# Design review of a minibinder against the bacterial ribonuclease VapC

VapC target sequence: MNLRYMLDTNICIYIMKNRPAYLAPIFDEHSRELCVSSVTVMELQYGVENSQQRVTNADKLDSFLARLDILNYDADAAYHTALIRHHLKKKGTPIGPYDQMIAGHARCHGLTVVTNNTGEFERVPGLISENWLQQPPQSSVNEPSPAYR

Starting binder sequence: GPTKKEKKEAKKIKKKIAKTIKKAKKKFLKLAEKIKPISPKVVDFVDTHIKMLELYLKWALEYVEDPDELKGGLFFLKIMIKYQIKLILSYGKN

Predicted structure:
Amino acid sequence: MNLRYMLDTNICIYIMKNRPAYLAPIFDEHSRELCVSSVTVMELQYGVENSQQRVTNADKLDSFLARLDILNYDADAAYHTALIRHHLKKKGTPIGPYDQMIAGHARCHGLTVVTNNTGEFERVPGLISENWLQQPPQSSVNEPSPAYR
Amino acid sequence: GPTKKEKKEAKKIKKKIAKTIKKAKKKFLKLAEKIKPISPKVVDFVDTHIKMLELYLKWALEYVEDPDELKGGLFFLKIMIKYQIKLILSYGKN
Repeated sequence: MNLRYMLDTNICIYIMKNRPAYLAPIFDEHSRELCVSSVTVMELQYGVENSQQRVTNADKLDSFLARLDILNYDADAAYHTALIRHHLKKKGTPIGPYDQMIAGHARCHGLTVVTNNTGEFERVPGLISENWLQQPPQSSVNEPSPAYR
Repeated sequence: GPTKKEKKEAKKIKKKIAKTIKKAKKKFLKLAEKIKPISPKVVDFVDTHIKMLELYLKWALEYVEDPDELKGGLFFLKIMIKYQIKLILSYGKN
């Protein structure tokens, strides 16, 4: 009920994979403050549709989404997104189109974006972002592959 | 480049954005004082939202010269403030 954080799609994937494992307690600590955009729901569901284990992955996604609020991407979010898109184009520093929508949605609601890519979201005026990954991966091969198998 | 008329109009809208943000910051702080006894976390939450407003103002003052873009920015700022107030008030519902 006291929303503060909007998770981006990548952070959702990390949490659902439980890798790194330390994200689960951070997610639990903030559970009543978390939301995702319906844009993120679309991206995660698309991953389910592309996966080889659709039923298993659909159950995993349903369980994850039951633990947070889903905010519908609406006209107010779209207006903010359009302004962000125009600004970033003029600066020659575009970010991905779905990241633009998530940024517009979060800024519209005054929410902090939780992301592993604060460098991209920092380009958005009036948006605050946080990275809940506490450290970079080791020098060994890190494999944040698709959310689903 | 922008005309004299466009520069004058942009300056006027930038003043409106600054005034809107000043009023919002006052309201946020007043709400924080009222809600603080119920939910002390609201103080940090309000400080974060004031920072968001200040970043928005910096963007408007430093990076936008087109009056039509500034008009849109003012309109969308008011929407953002409305949602921020709803979030701040939610701390008082505990």

All structures and shifts in binding described here were predicted by computation, and none was checked by experiment.

## 1. Met52Glu

Met52Glu, in the binder's second helix, was inferior by the score to the starting design, which remained the incumbent. Neither could be placed reliably on the target, so no contacts explained the difference.

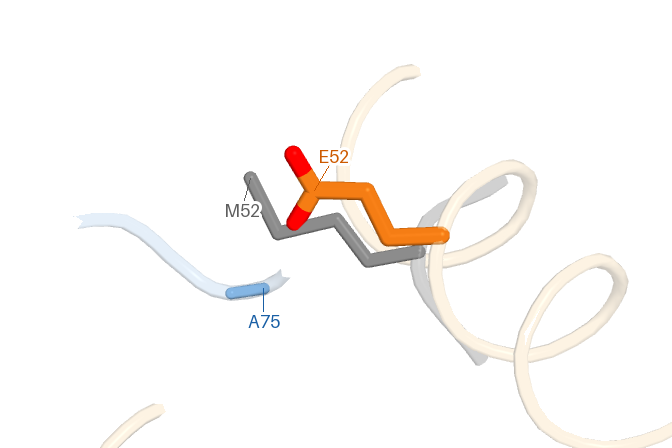
Met52Glu near target Ala75, with the old binder overlaid on the new pose, the old side chain gray, the new one orange and target residues blue. Here and below, any dashes link polar atoms that lie close in one sampled model; a bond that most other predictions lack is treated as absent in the text.

## 2. Phe75Arg

Phe75Arg, in the third helix, was far superior by the score and became the incumbent. The binder now had a credible placement, though Arg75 only grazed target Tyr79. So slight a contact hardly explained the gain; trading an exposed aromatic ring for a charge may have disfavored competing orientations.

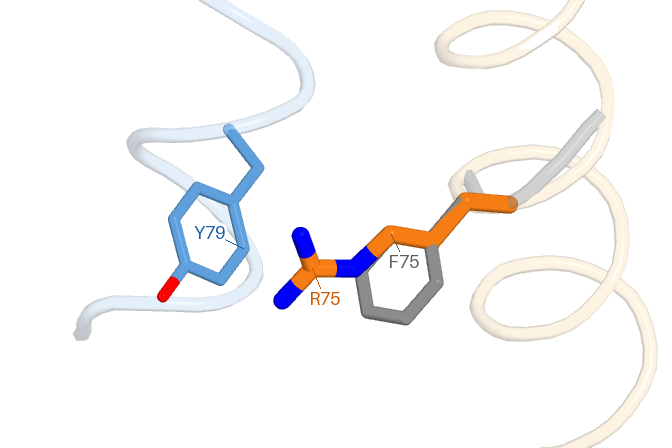
Phe75Arg beside target Tyr79.

## 3. Ser39Asn

The loop replacement Ser39Asn was inferior by the score and was dropped. Ser39 had no consistent target contact, while Asn39 brushed target Asn2. Binder Tyr63 gained packing against target Lys91, and Ser90 replaced the Gly92 backbone as a hydrogen-bond partner of target Asn2. Binder Lys82 lost its salt bridge to target Asp76, which may have outweighed the gains.

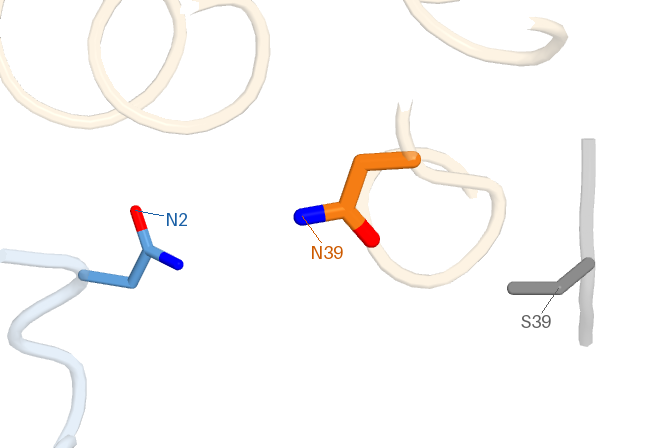
Ser39Asn near target Asn2, with the old binder overlaid on the new pose.

## 4. Tyr63Glu

By the score, Tyr63Glu in the second helix was far inferior to the incumbent. Tyr63 had only skimmed target His87, Lys90 and Lys91, yet the variant had no dependable placement. Glutamate might seem suited to those lysines, but the ring possibly mattered for the binder's own packing.

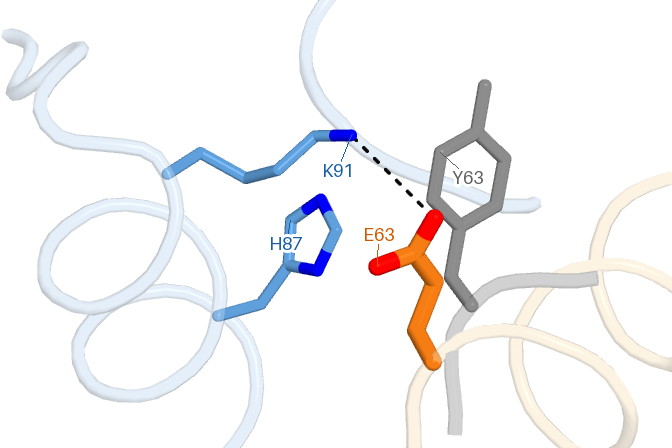
Tyr63Glu with target His87 and Lys91.

## 5. Trp59Phe

Trp59Phe, in the second helix, proved far inferior by the score. Trp59 had rested against target Leu83 and Pro125 and hydrogen-bonded to His87; with phenylalanine, the binder's position became uncertain. The smaller ring lacks the indole NH, so lost reach, lost hydrogen bonding or both were plausible causes.

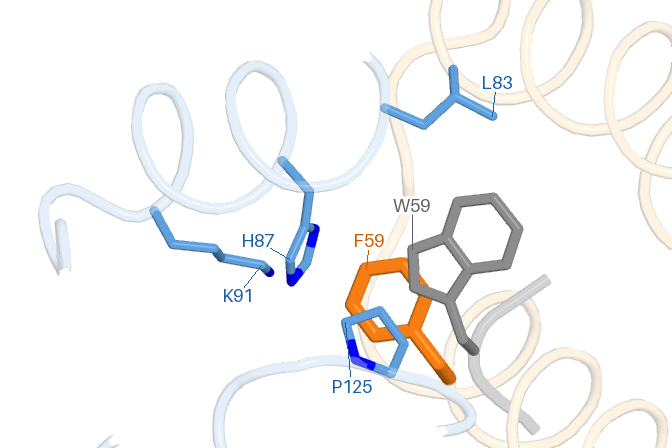
Trp59Phe among target Leu83, His87, Lys91 and Pro125.

## 6. Tyr83Asn

The third-helix variant Tyr83Asn was inferior by the score. Tyr83 had hydrogen-bonded to target Asp76 and lain against Asp76, Cys108 and His109. Asparagine kept the latter two contacts and bonded to the Cys108 backbone, but apparently was too short to reach Asp76. Binder Lys82 also lost its bridge to that aspartate, and Ser90 took over from Gly92 at target Asn2.

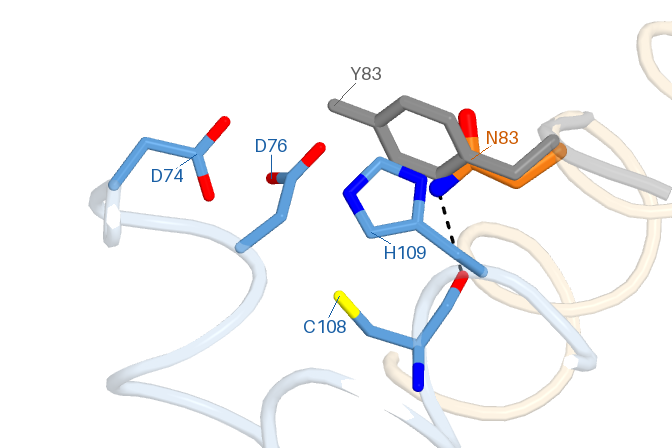
Tyr83Asn with target Asp74, Asp76, Cys108 and His109.

## 7. Leu87Arg

Leu87Arg, in the third helix, gave a variant far inferior by the score. Like leucine, arginine lay against target Leu3 and Leu111, and it added hydrogen bonds to the backbone and side chain of target His109. Those bonds probably could not repay the cost of burying a charge between nonpolar groups.

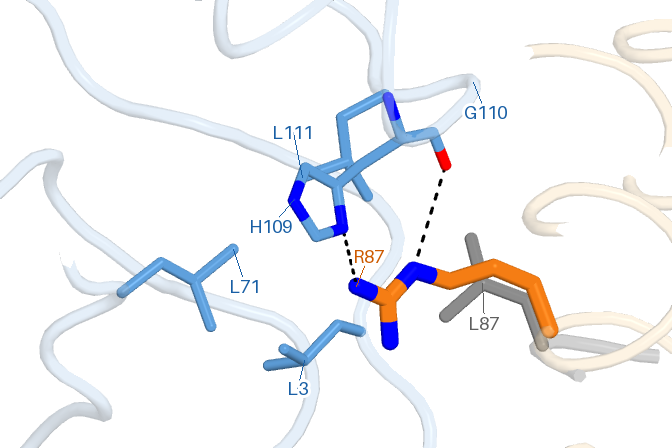
Leu87Arg among target Leu3, Leu71, His109, Gly110 and Leu111.

## 8. Trp59Glu

With Trp59Glu in the second helix, the binder was far inferior by the score. It could no longer be positioned with confidence. Glutamate offers little to replace the indole's packing against target Leu83 and Pro125, and together with the phenylalanine result, this suggested a preference for tryptophan itself.

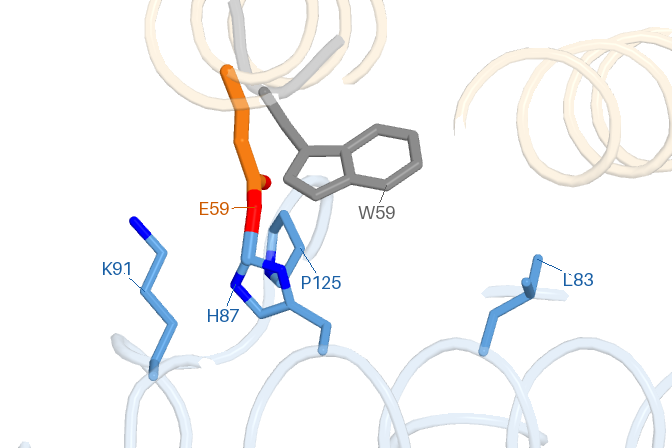
Trp59Glu among target Leu83, His87, Lys91 and Pro125.

## 9. Gly73Met

Gly73Met, in the third helix, was far inferior by the score. Methionine packed against target Leu83, which glycine had scarcely reached. Again the bridge from binder Lys82 to target Asp76 disappeared, and Ser90 replaced Gly92 at target Asn2. The added bulk may have pushed a closely approaching helix out of position.

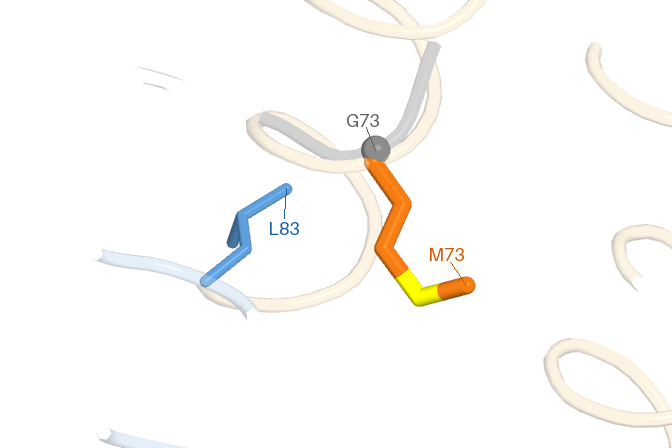
Gly73Met beside target Leu83.

## 10. Phe45Leu

The second-helix replacement Phe45Leu was superior by the score and joined Phe75Arg in the incumbent. Both side chains lay against target Arg4, so the contact changes were elsewhere. Binder Thr48 and Tyr63 gained packing against target Ile128 and Lys91, respectively, and His49 hydrogen-bonded to the backbone of target Gly110.

In exchange, binder Met52 left target Leu111, while Asp44 and Lys82 lost their salt bridges to target Arg4 and Asp76. The smaller leucine perhaps let the helix settle more favorably.

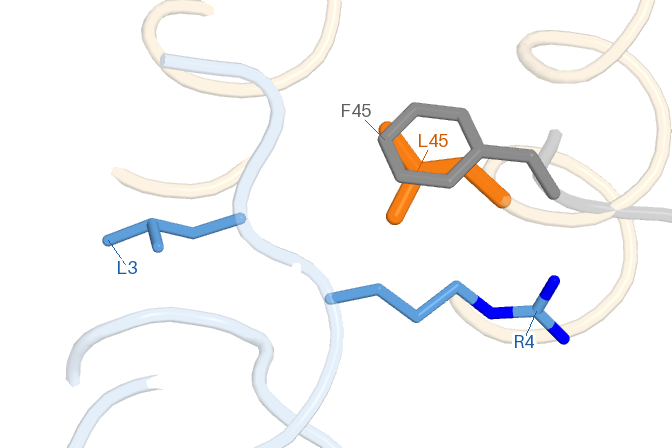
Phe45Leu with target Leu3 and Arg4.

## 11. Phe76Ala

Phe76Ala, in the third helix, was superior by the score and was carried forward. Alanine kept the packing against target Tyr79 and His80 and the backbone hydrogen bond to His80, giving up Leu83. Target Tyr79 gained packing from binder Arg75 and a hydrogen bond from the Gly72 backbone, and Met52 returned to target Leu111.

Binder Thr48, Trp59 and Tyr63 lost packing against target Ile128, Leu83 and Lys91, respectively. Removing the ring may have let the third helix approach closely enough to offset these losses.

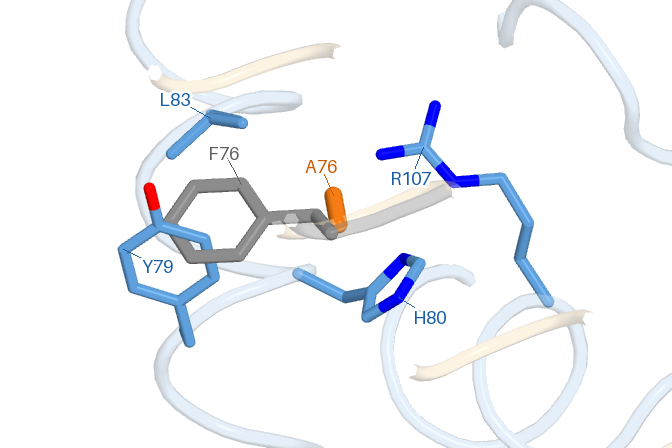
Phe76Ala among target Tyr79, His80, Leu83 and Arg107.

## 12. Asp44Leu

Asp44Leu, in the second helix, was about level with the incumbent by the score and was not kept. Either residue made only glancing contact with target Arg4, and binder Thr48 lost its hydrogen bond to that arginine without evident cost.

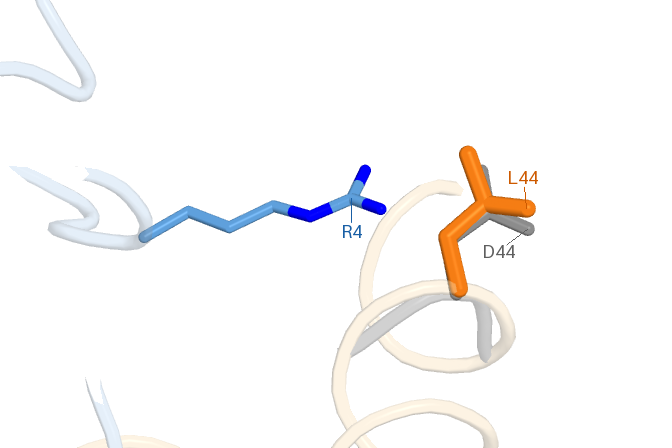
Asp44Leu beside target Arg4.

## 13. Thr48Lys

Thr48Lys, in the second helix, left the score essentially unchanged, and the incumbent stood. Lysine gave up threonine's hydrogen bond to target Arg4 and brought a like charge near it. New packing against target Ile128 and a salt bridge from binder Asp44 to Arg4 may have compensated.

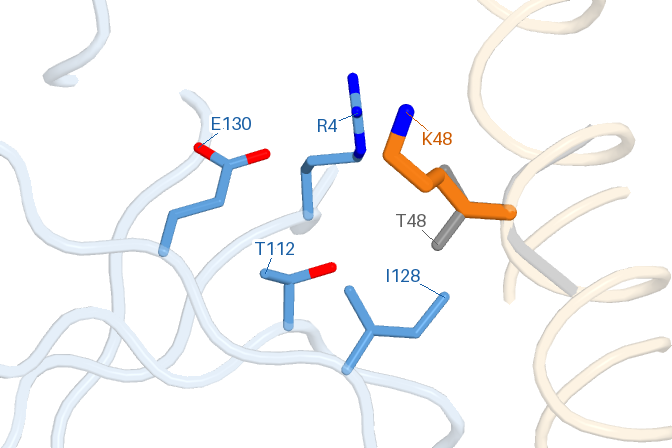
Thr48Lys with target Arg4, Thr112, Ile128 and Glu130.

## 14. Glu69Met

By the score, Glu69Met in the third helix was comparable to the incumbent and was set aside. Glutamate had lain against target His86 and formed a salt bridge with Lys90, whereas methionine contacted His86 and His87. Extra packing seemingly balanced the lost ion pair.

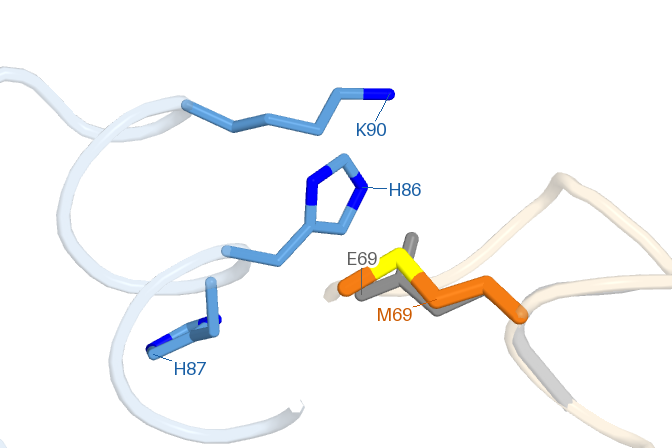
Glu69Met with target His86, His87 and Lys90.

## 15. Arg75Lys

Arg75Lys, in the third helix, made no appreciable difference to the score, so arginine stayed. Both residues leaned on target Tyr79, suggesting that either long, positively charged side chain suited the position.

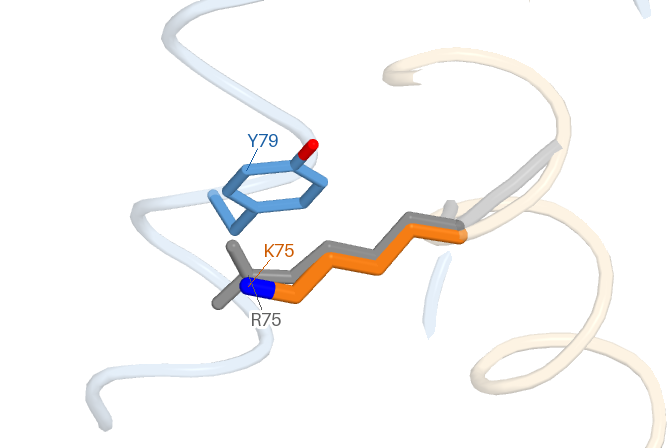
Arg75Lys beside target Tyr79.

## 16. Lys41Arg

Lys41Arg, in the second helix, roughly tied the incumbent by the score and was not adopted. Arginine preserved the salt bridge to target Glu33 and added packing against it, so the shared charge probably mattered more than shape.

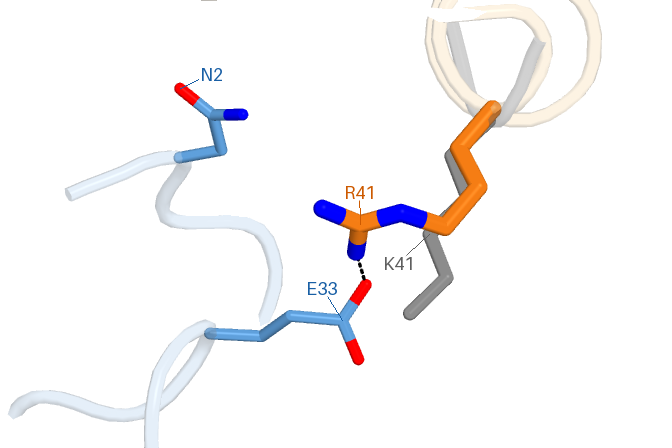
Lys41Arg with target Asn2 and Glu33.

## The resulting design

The best design combined Phe45Leu, Phe75Arg and Phe76Ala. It was far superior to the start by the score and had a confidently predicted interface.

Final binder sequence: GPTKKEKKEAKKIKKKIAKTIKKAKKKFLKLAEKIKPISPKVVDLVDTHIKMLELYLKWALEYVEDPDELKGGLRALKIMIKYQIKLILSYGKN

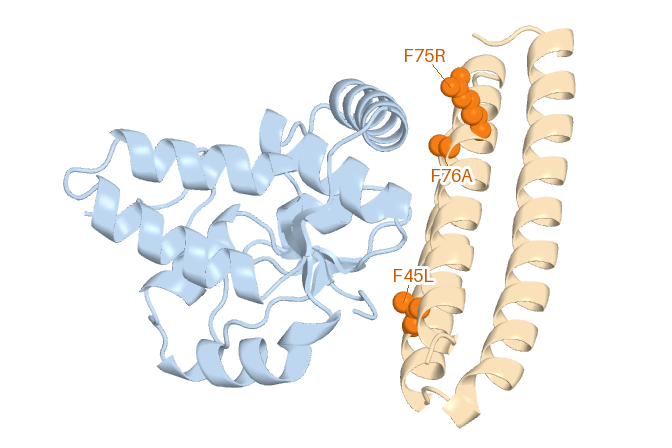
The whole final complex, with the target pale blue, the binder pale orange and side chains differing from the start as orange spheres.

## What the predictions favored against VapC

Two binder helices carried the modelled interface. On the second, Trp59 engaged target His87 and Pro125, while His49, Lys51, Met52 and Tyr56 covered the patch formed by target Arg107, Gly110, Leu111, Gly126 and Ile128. On the third, Gly72, Arg75 and Ala76 met target Tyr79, with Ala76 also reaching His80. Ile79, Tyr83 and Lys82, whose salt bridge was present in the final model, converged on target Asp76. Binder Met80 met target Arg107, and Leu87 and Tyr91 engaged the target's amino terminus.

The predictions favored tryptophan at binder position 59, tyrosine at 63 and 83, leucine at 45 and 87, small residues at 73 and 76, and either arginine or lysine at 41 and 75. Positions 44, 48 and 69 each tolerated the one alternative tried.

They argued against bulk at 73 and 76, phenylalanine at 45 and 75, asparagine at 39, shortening Trp59 or Tyr83, arginine against the target's Leu3 and Leu111, and glutamate at 63 or, on weaker evidence, 52. Added contacts alone were a poor guide to predicted binding, which appeared to depend more on how well the two helices fitted as a whole.